Biochemist: The target is a B box-type domain-containing protein from Dreissena polymorpha: MSVKKQVCGPCLRGTLETDGVAYCTVCQEPLCDKCKQDHGRIKVSEHHKLCDLADVPPQEMQEHLKSLTACPNHKNEELAYLCKEHDVTCCSKCAIADHRKCKEVKLLSDILHDIKWIALG

The starting minibinder is: NLKRLRKFVETKFDKLIEFFEEEVKKQKEQGKSEEEIEASLKKMGTFAYKRFGFDPYDLIADIVLRRFLQ

Predicted complex (target, then binder):
Amino acid sequence: MSVKKQVCGPCLRGTLETDGVAYCTVCQEPLCDKCKQDHGRIKVSEHHKLCDLADVPPQEMQEHLKSLTACPNHKNEELAYLCKEHDVTCCSKCAIADHRKCKEVKLLSDILHDIKWIALG
Amino acid sequence: NLKRLRKFVETKFDKLIEFFEEEVKKQKEQGKSEEEIEASLKKMGTFAYKRFGFDPYDLIADIVLRRFLQ
Repeated sequence: MSVKKQVCGPCLRGTLETDGVAYCTVCQEPLCDKCKQDHGRIKVSEHHKLCDLADVPPQEMQEHLKSLTACPNHKNEELAYLCKEHDVTCCSKCAIADHRKCKEVKLLSDILHDIKWIALG
Repeated sequence: NLKRLRKFVETKFDKLIEFFEEEVKKQKEQGKSEEEIEASLKKMGTFAYKRFGFDPYDLIADIVLRRFLQ
């Protein structure tokens, strides 16, 4: 099958084929309406980010998008930091190996979070 | 400060910028309207942000859309 069925993952594991109505981007599977509600009530999953099934790109596109922020020097590491002294982005392993003594190494997520809040305020 | 931070993102995430620019180009060649292209890039940026965390995906999609629509 070149296109995956949009069947609720939890229901399928219980041998039931129930249509998905949402996609959990953390669990990487569709959820039916009931399992979507359950997701929001269970502590480990209550903060998982969901989206519409129609908004889910093909898996190959997801992998390509992920690769665009990967660290070139360390397998499976993402760029997560900015070293202001060297004006470079780096992953955590790079930060430890090459920037351990740099005065200002900041999390990209903090920088980008501040941008979004300033723009919205 | 917002312009400086956008310039920073454009400089440090140029591969993501290029990816979204190529998507706009492809969809224009397919005859899609500006509204269709805007919806497509916003969905893709939002999905990537939700899937991969608070990385710059949706901000970069916005930057490309503003260039395309302006």

Structural biologist: Every structure here is modeled, and every verdict on binding is a prediction drawn from those models, not a measurement.

Biochemist: Does Met44→Glu in the binder improve recognition of the target?

Structural biologist: No, predicted recognition worsens. Met44, in helix 3, rests against the target's Met61, whereas the glutamate variant can't be placed reliably. A charge is probably unwelcome on that greasy surface.

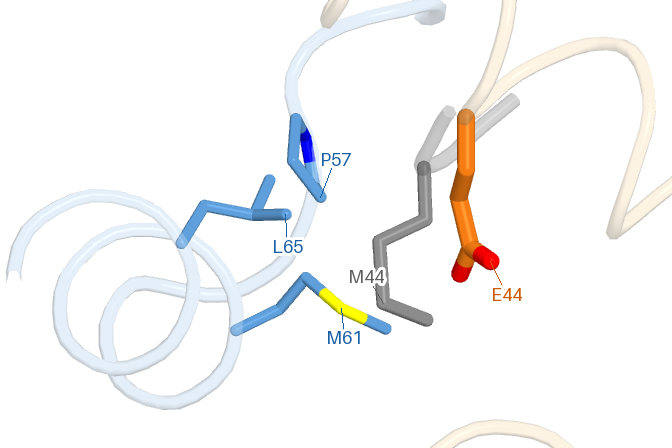
Met44→Glu near the target's Pro57, Met61 and Leu65, with the old side chain gray, the new one orange and target residues blue. Each close-up shows one of several predicted models, with close polar atoms joined by dashes; the text goes by what most predictions agree on, which may be fewer bonds.

Biochemist: Is Glu23→Asp neutral as far as binding goes?

Structural biologist: No, it's predicted to be detrimental. Glu23, in helix 2, only grazes the target's Met61, yet with aspartate the binding position becomes uncertain. So faint a contact doesn't explain the loss.

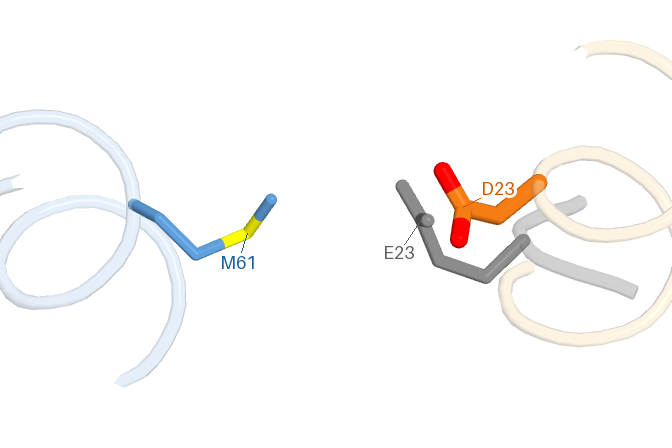
Glu23→Asp near the target's Met61, with the variant overlaid on the earlier pose.

Biochemist: Can you tell me whether Phe47→Val improves or worsens binding?

Structural biologist: It greatly worsens predicted binding. From helix 3, Phe47 reaches the target's Tyr23, Thr25, Cys51, Val56, Pro57 and Gln62. The valine variant has no dependable placement, presumably because a short, branched side chain can't fill that pocket.

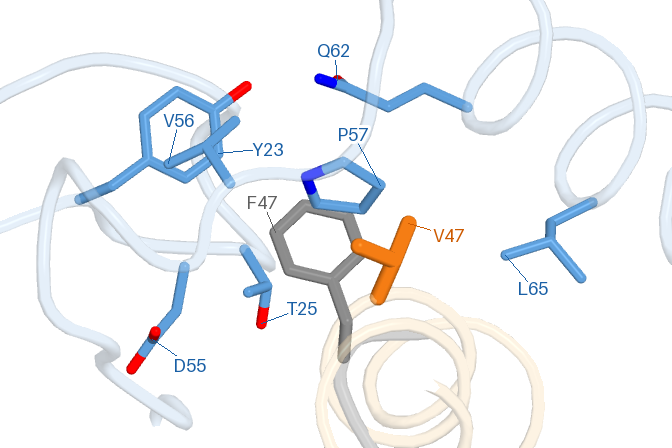
Phe47→Val among the target's Tyr23, Thr25, Val56, Pro57 and Gln62.

Biochemist: Does Lys3→Ser/Asp55→Pro/Ile60→Lys improve recognition?

Structural biologist: No, predicted recognition is essentially unaffected. These positions, in helix 1, the loop after helix 3 and helix 4 respectively, make no lasting target contact before or after. Elsewhere, Ala48 and Phe54 pick up the target's Leu65 and Leu68, while Phe47 loses its Thr25 contact. The starting design remains the baseline.

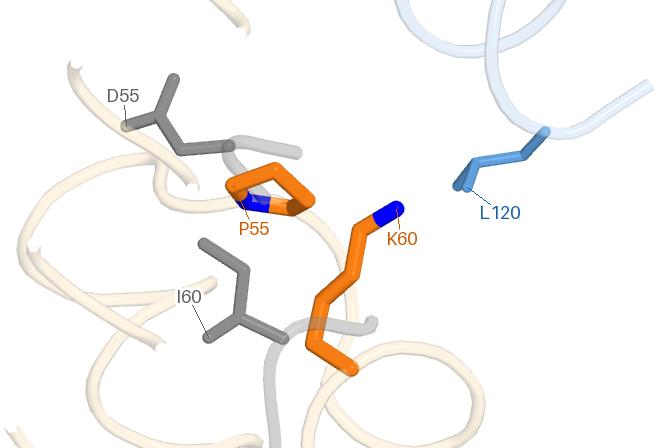
Asp55→Pro/Ile60→Lys with the target's Leu120, the old binder overlaid on the new pose.

Biochemist: Is Phe47→Leu a neutral change?

Structural biologist: No, the prediction is strongly unfavorable, and the docking is unreliable. Leucine is hydrophobic and longer than valine, but the pocket around the target's Tyr23 and Pro57 seems to need phenylalanine's broad, flat ring.

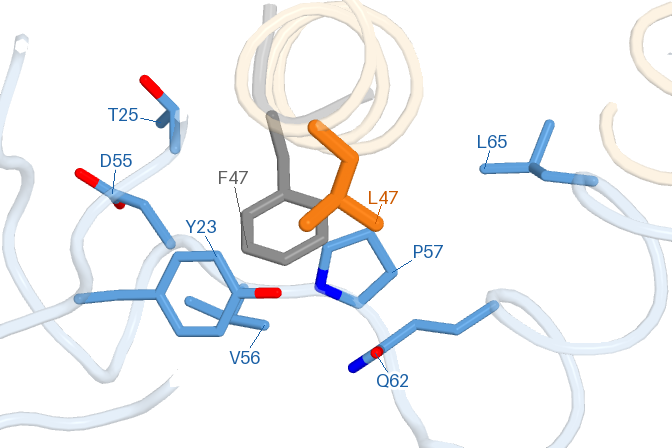
Phe47→Leu among the target's Tyr23, Thr25, Val56, Pro57 and Gln62.

Biochemist: Does Glu23→Arg help or hurt?

Structural biologist: It hurts predicted binding, and no trustworthy complex emerges. Both shortening this side chain and reversing its charge cost something. Given how lightly it brushes the target's Met61, glutamate may instead support the binder's own fold.

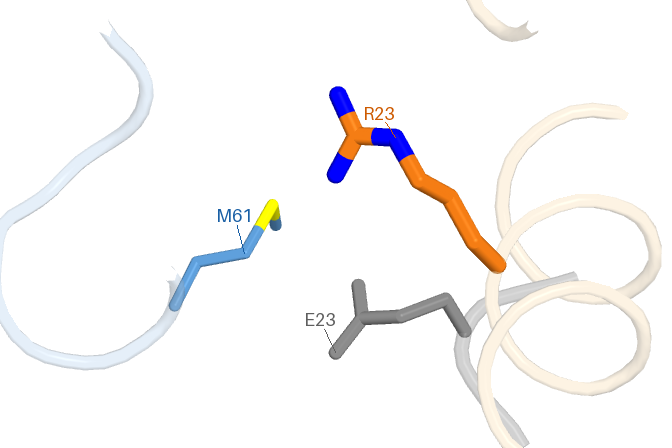
Glu23→Arg beside the target's Met61.

Biochemist: Does Lys3→Ser/Met44→Leu/Gly53→Gln give better recognition?

Structural biologist: Yes, predicted recognition improves greatly, and this becomes the baseline. Leu44 keeps methionine's contact with the target's Met61 and adds Pro57 and Leu65. Ser3 stays clear of the target, while Gln53, in the loop after helix 3, just brushes its Val26. Fuller hydrophobic packing by leucine is a plausible cause, but no variant separates the three mutations.

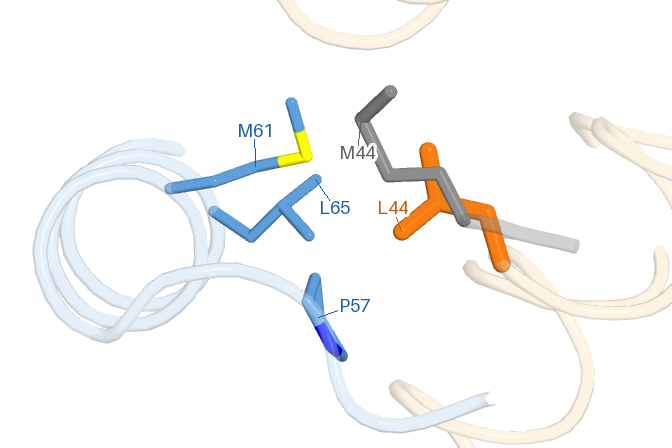
Met44→Leu against the target's Pro57, Met61 and Leu65.

Biochemist: On that baseline, is Arg51→Phe neutral?

Structural biologist: No, it's predicted to be very detrimental. Arg51, in helix 3, lies against the target's Thr25 and Gln28 and hydrogen-bonds to the latter. Phenylalanine can't supply that bond, which may be why the model finds no convincing placement.

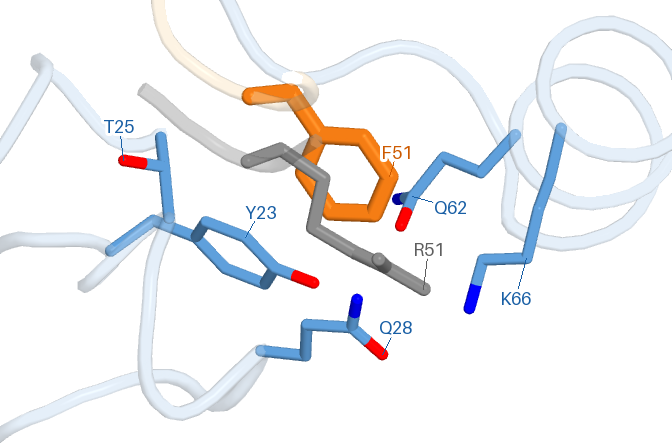
Arg51→Phe near the target's Tyr23, Thr25 and Gln28.

Biochemist: Does Arg51→Glu improve or worsen binding?

Structural biologist: It sharply worsens the prediction. Glu51 holds no consistent target contact, and the binder's Phe47 and Lys50 both lose the target's Thr25. Polarity alone seems insufficient; arginine's reach and hydrogen-bond donors probably secure this whole stretch.

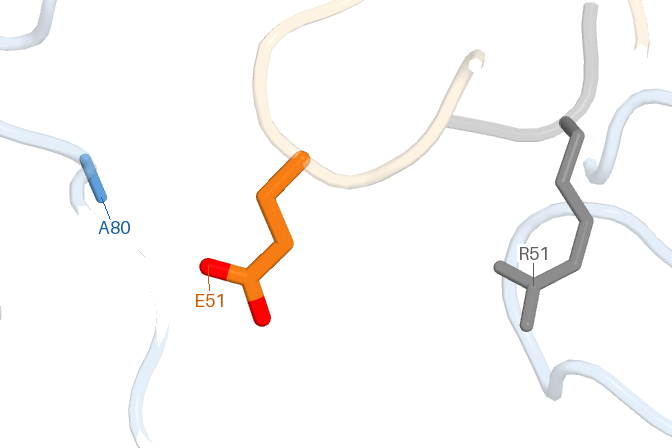
Arg51→Glu with the target's Ala80, the old binder overlaid on the new pose.

Biochemist: Is the target recognized better with Lys50→Pro?

Structural biologist: No, predicted recognition worsens. Lys50, in helix 3, touches the target's Thr25 and Lys49, hydrogen-bonding to Thr25 through its own backbone and also to the target's Leu50 backbone. Proline touches Thr25 and Val26 but makes neither bond, as one might expect of a residue with no donor. The binder moves, and Arg51 loses its bond to the target's Gln28; new contacts from Phe8 and Ala48 apparently can't compensate.

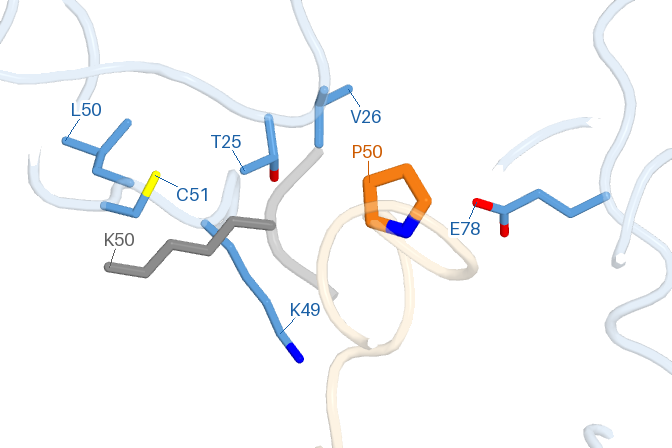
Lys50→Pro near the target's Thr25, Val26, Lys49 and Leu50.

Biochemist: Is Phe47→Leu/Asp55→Thr/Leu59→Met neutral?

Structural biologist: No, predicted binding falls steeply. Leu47 reaches only the target's Asp55 and Pro57. The binder's residue 55 trades the target's Ser109 for Thr69 and hydrogen bonds to Glu78, while Met59, in helix 4, merely skims Leu112 and Lys116, which leucine sat against. Lys50 and Arg51 each lose a hydrogen bond too. Phe47→Leu was very costly alone on the starting design, so it's the leading suspect.

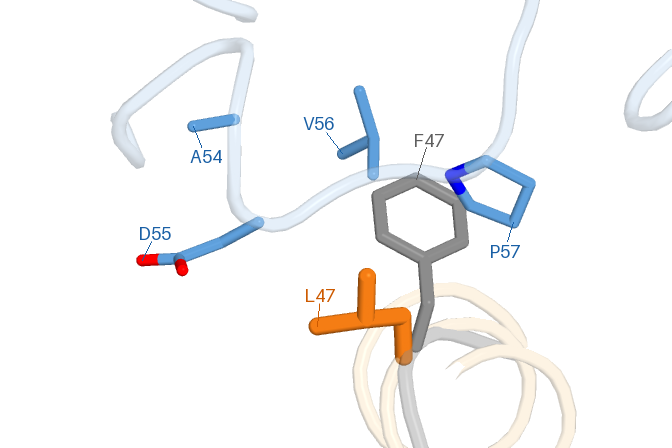
Phe47→Leu near the target's Asp55, Val56 and Pro57, the old binder overlaid on the new pose.

Biochemist: Which way does Phe19→Tyr/Leu44→Arg/Tyr57→His move binding?

Structural biologist: Far downward in the prediction, with no reliable docking. In the baseline, Phe19 in helix 2 covers the target's Met61, His64, Leu65 and Leu68. Tyr57 in helix 4 contacts Leu65 and Thr69, hydrogen-bonding to the first's backbone and to the second. All three mutations add polarity around the target's Leu65, a likely mismatch, though their shares can't be separated.

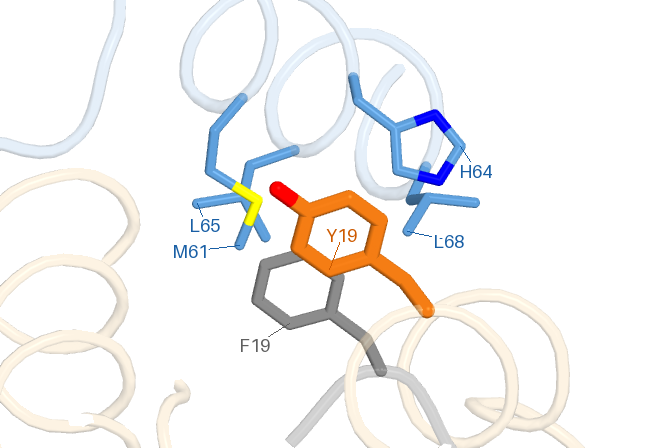
Phe19→Tyr facing the target's Met61, His64, Leu65 and Leu68.

Biochemist: Does Phe8→Ile/Gln53→Arg/Asp62→Pro improve recognition?

Structural biologist: No, predicted recognition is much poorer. Ile8, in helix 1, still meets the target's Leu82, residue 53 swaps a glancing contact with Val26 for one with Glu78, and residue 62 stays off the target. Yet the binder repositions, with Pro56 losing the target's Leu112 and Tyr57 losing Leu65. Proline may distort helix 4, but that isn't isolated.

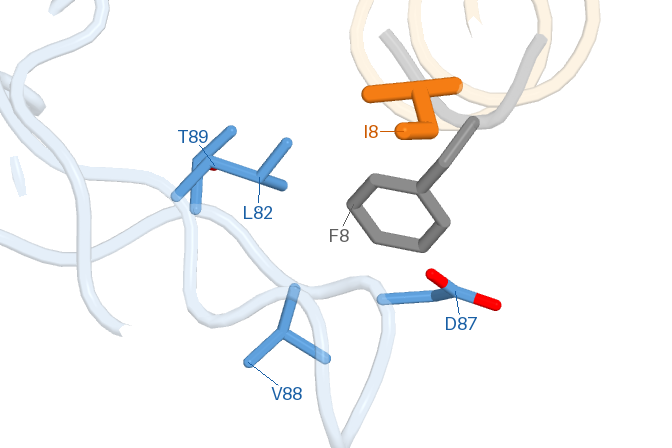
Phe8→Ile near the target's Leu82, Asp87 and Thr89.

Biochemist: Is Pro56→Phe neutral for binding?

Structural biologist: Yes, it's predicted to be about neutral, so the baseline stays. This loop position keeps the target's Leu112 and adds Leu108, and the binder's Leu5 also gains Leu112. However, Tyr57 loses its hydrogen bond to the target's Thr69, perhaps offsetting the extra packing.

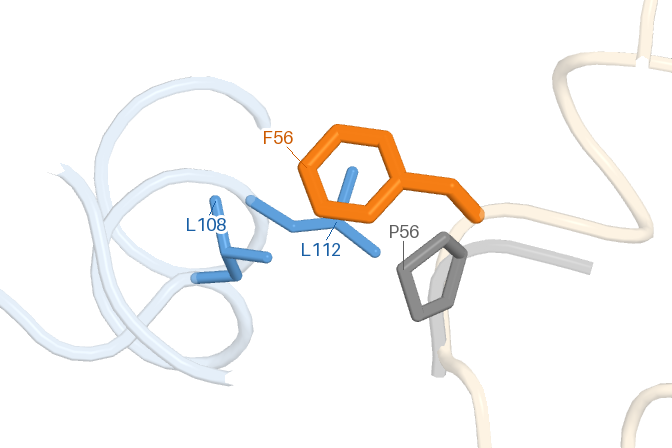
Pro56→Phe beside the target's Leu108 and Leu112.

Biochemist: Does Phe47→Leu/Lys50→Glu/Phe52→Leu improve or worsen binding?

Structural biologist: It worsens predicted binding severely, leaving the placement in doubt. Helix 3 gives up the pocket-filling ring at 47 and the ring at 52 that lies against the target's Gln62 and Lys66. It also exchanges the lysine that bonds to the target's Leu50 backbone for an acid. Leu47 could account for much of this, so the other two can't be judged individually.

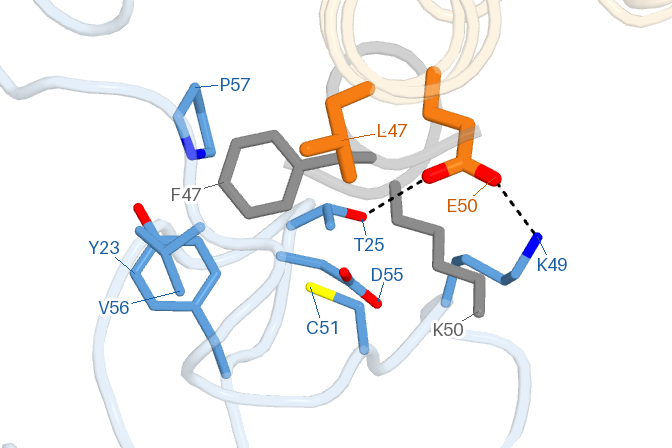
Phe47→Leu/Lys50→Glu near the target's Tyr23, Thr25, Lys49 and Pro57.

Biochemist: Does Phe19→Trp/Phe47→Tyr/Phe54→Val give better recognition?

Structural biologist: No, predicted recognition drops greatly. Trp19 keeps phenylalanine's partners. Tyr47 gains the target's Leu65 and a hydrogen bond to Gln62, but loses Tyr23 and Cys51. In the loop, Val54 drops Phe54's contacts with the target's Thr69 and Ala80, and Arg51's bond to Gln28 also goes. An aromatic at 47 doesn't guarantee the same fit, though any of these mutations could contribute.

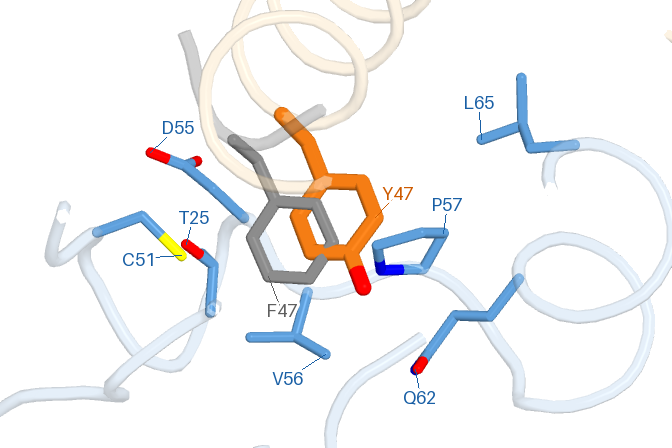
Phe47→Tyr among the target's Thr25, Cys51, Pro57, Gln62 and Leu65.

Biochemist: Is Phe19→Thr/Lys43→Tyr/Phe54→Thr a neutral combination?

Structural biologist: No, it's predicted to be highly detrimental, and the complex is poorly defined. Two large rings become small polar side chains, and Lys43, in helix 3, gives up the charge behind its salt bridge to the target's Asp55. Lost burial and lost charge pairing could both matter.

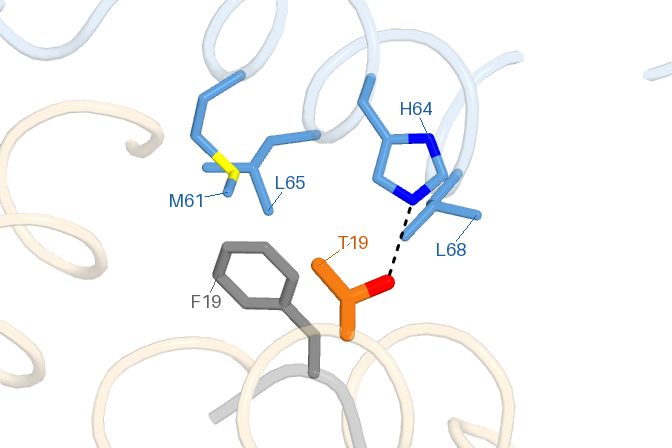
Phe19→Thr facing the target's Met61, His64, Leu65 and Leu68.

Biochemist: Does the binder's Asp55→Pro, on its own, improve or worsen binding?

Structural biologist: It greatly improves predicted binding and becomes the baseline. Residue 55 moves from the target's Ser109 to Thr69, while Phe54 does the reverse. Leu5 gains the target's Lys116 and Phe8 its Leu108, although Tyr57 loses Thr69. Proline may stiffen the loop in a useful shape. The earlier combination containing it was neutral, so its value seems to depend on the surrounding sequence.

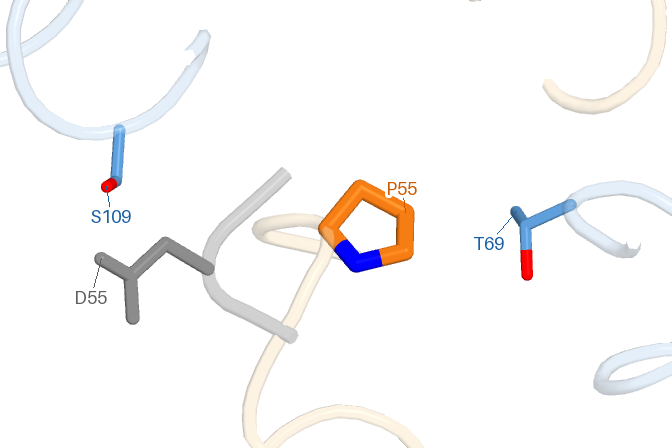
Asp55→Pro near the target's Thr69 and Ser109.

Biochemist: Does Phe19→Leu/Ile60→Lys/Gln70→Asn improve recognition from there?

Structural biologist: No, predicted recognition is far weaker. Leu19 keeps the target's Met61, His64 and Leu65 but loses Leu68; residues 60 and 70, the latter at the C-terminus, remain off the target. The binder settles differently, with Phe8 leaving the target's Leu82 and Ile111 for Thr89. The smaller side chain at 19 may be responsible, but it isn't tested alone.

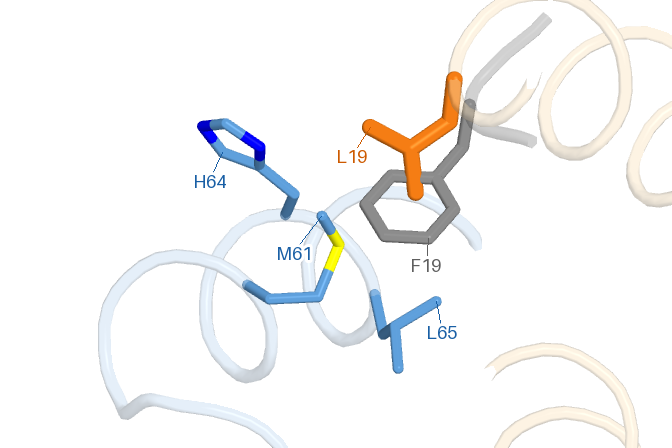
Phe19→Leu near the target's Met61, His64 and Leu65, the old binder overlaid on the new pose.

Biochemist: Which design is best overall?

Structural biologist: The one carrying Lys3→Ser/Met44→Leu/Gly53→Gln/Asp55→Pro. It's predicted to bind far better than the start, with a confidently modeled interface: NLSRLRKFVETKFDKLIEFFEEEVKKQKEQGKSEEEIEASLKKLGTFAYKRFQFPPYDLIADIVLRRFLQ

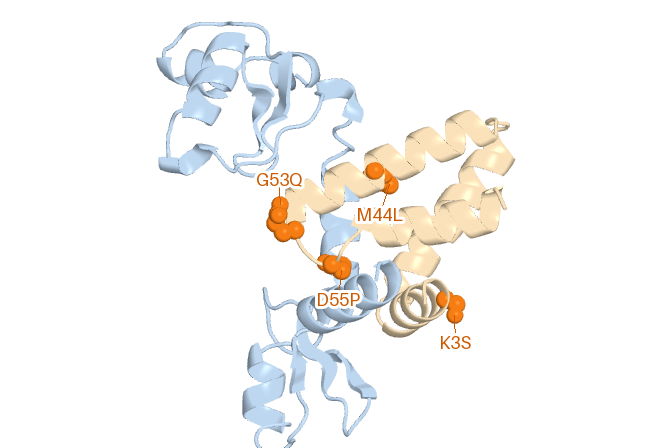
The final complex, with the target pale blue, the binder pale orange and side chains that differ from the start as orange spheres.

Biochemist: What does this target want from a binder?

Structural biologist: The predictions favor broad hydrophobic coverage edged with specific polar contacts. Phenylalanine at 47 suits the pocket around the target's Tyr23, Val56 and Pro57. Phe19, Leu44 and Tyr57 surround the target's Leu65, while Leu5, Phe8, Phe13, Phe54 and Pro56 cover its helix from Leu108 to Lys116. Many of those are never varied alone, so their preferences are less certain.

On the polar side, the models favor Arg51 bonding to the target's Gln28 and Lys50 bonding to its Thr25 and Leu50. They retain salt bridges from Lys43 and Lys12 to the target's Asp55 and Asp87. Proline suits loop position 55 in the final sequence, and position 56 tolerates either proline or phenylalanine.

The predictions argue against smaller side chains at 47, charge at 44, proline at 50, phenylalanine or glutamate at 51, and replacing Glu23 with aspartate or arginine.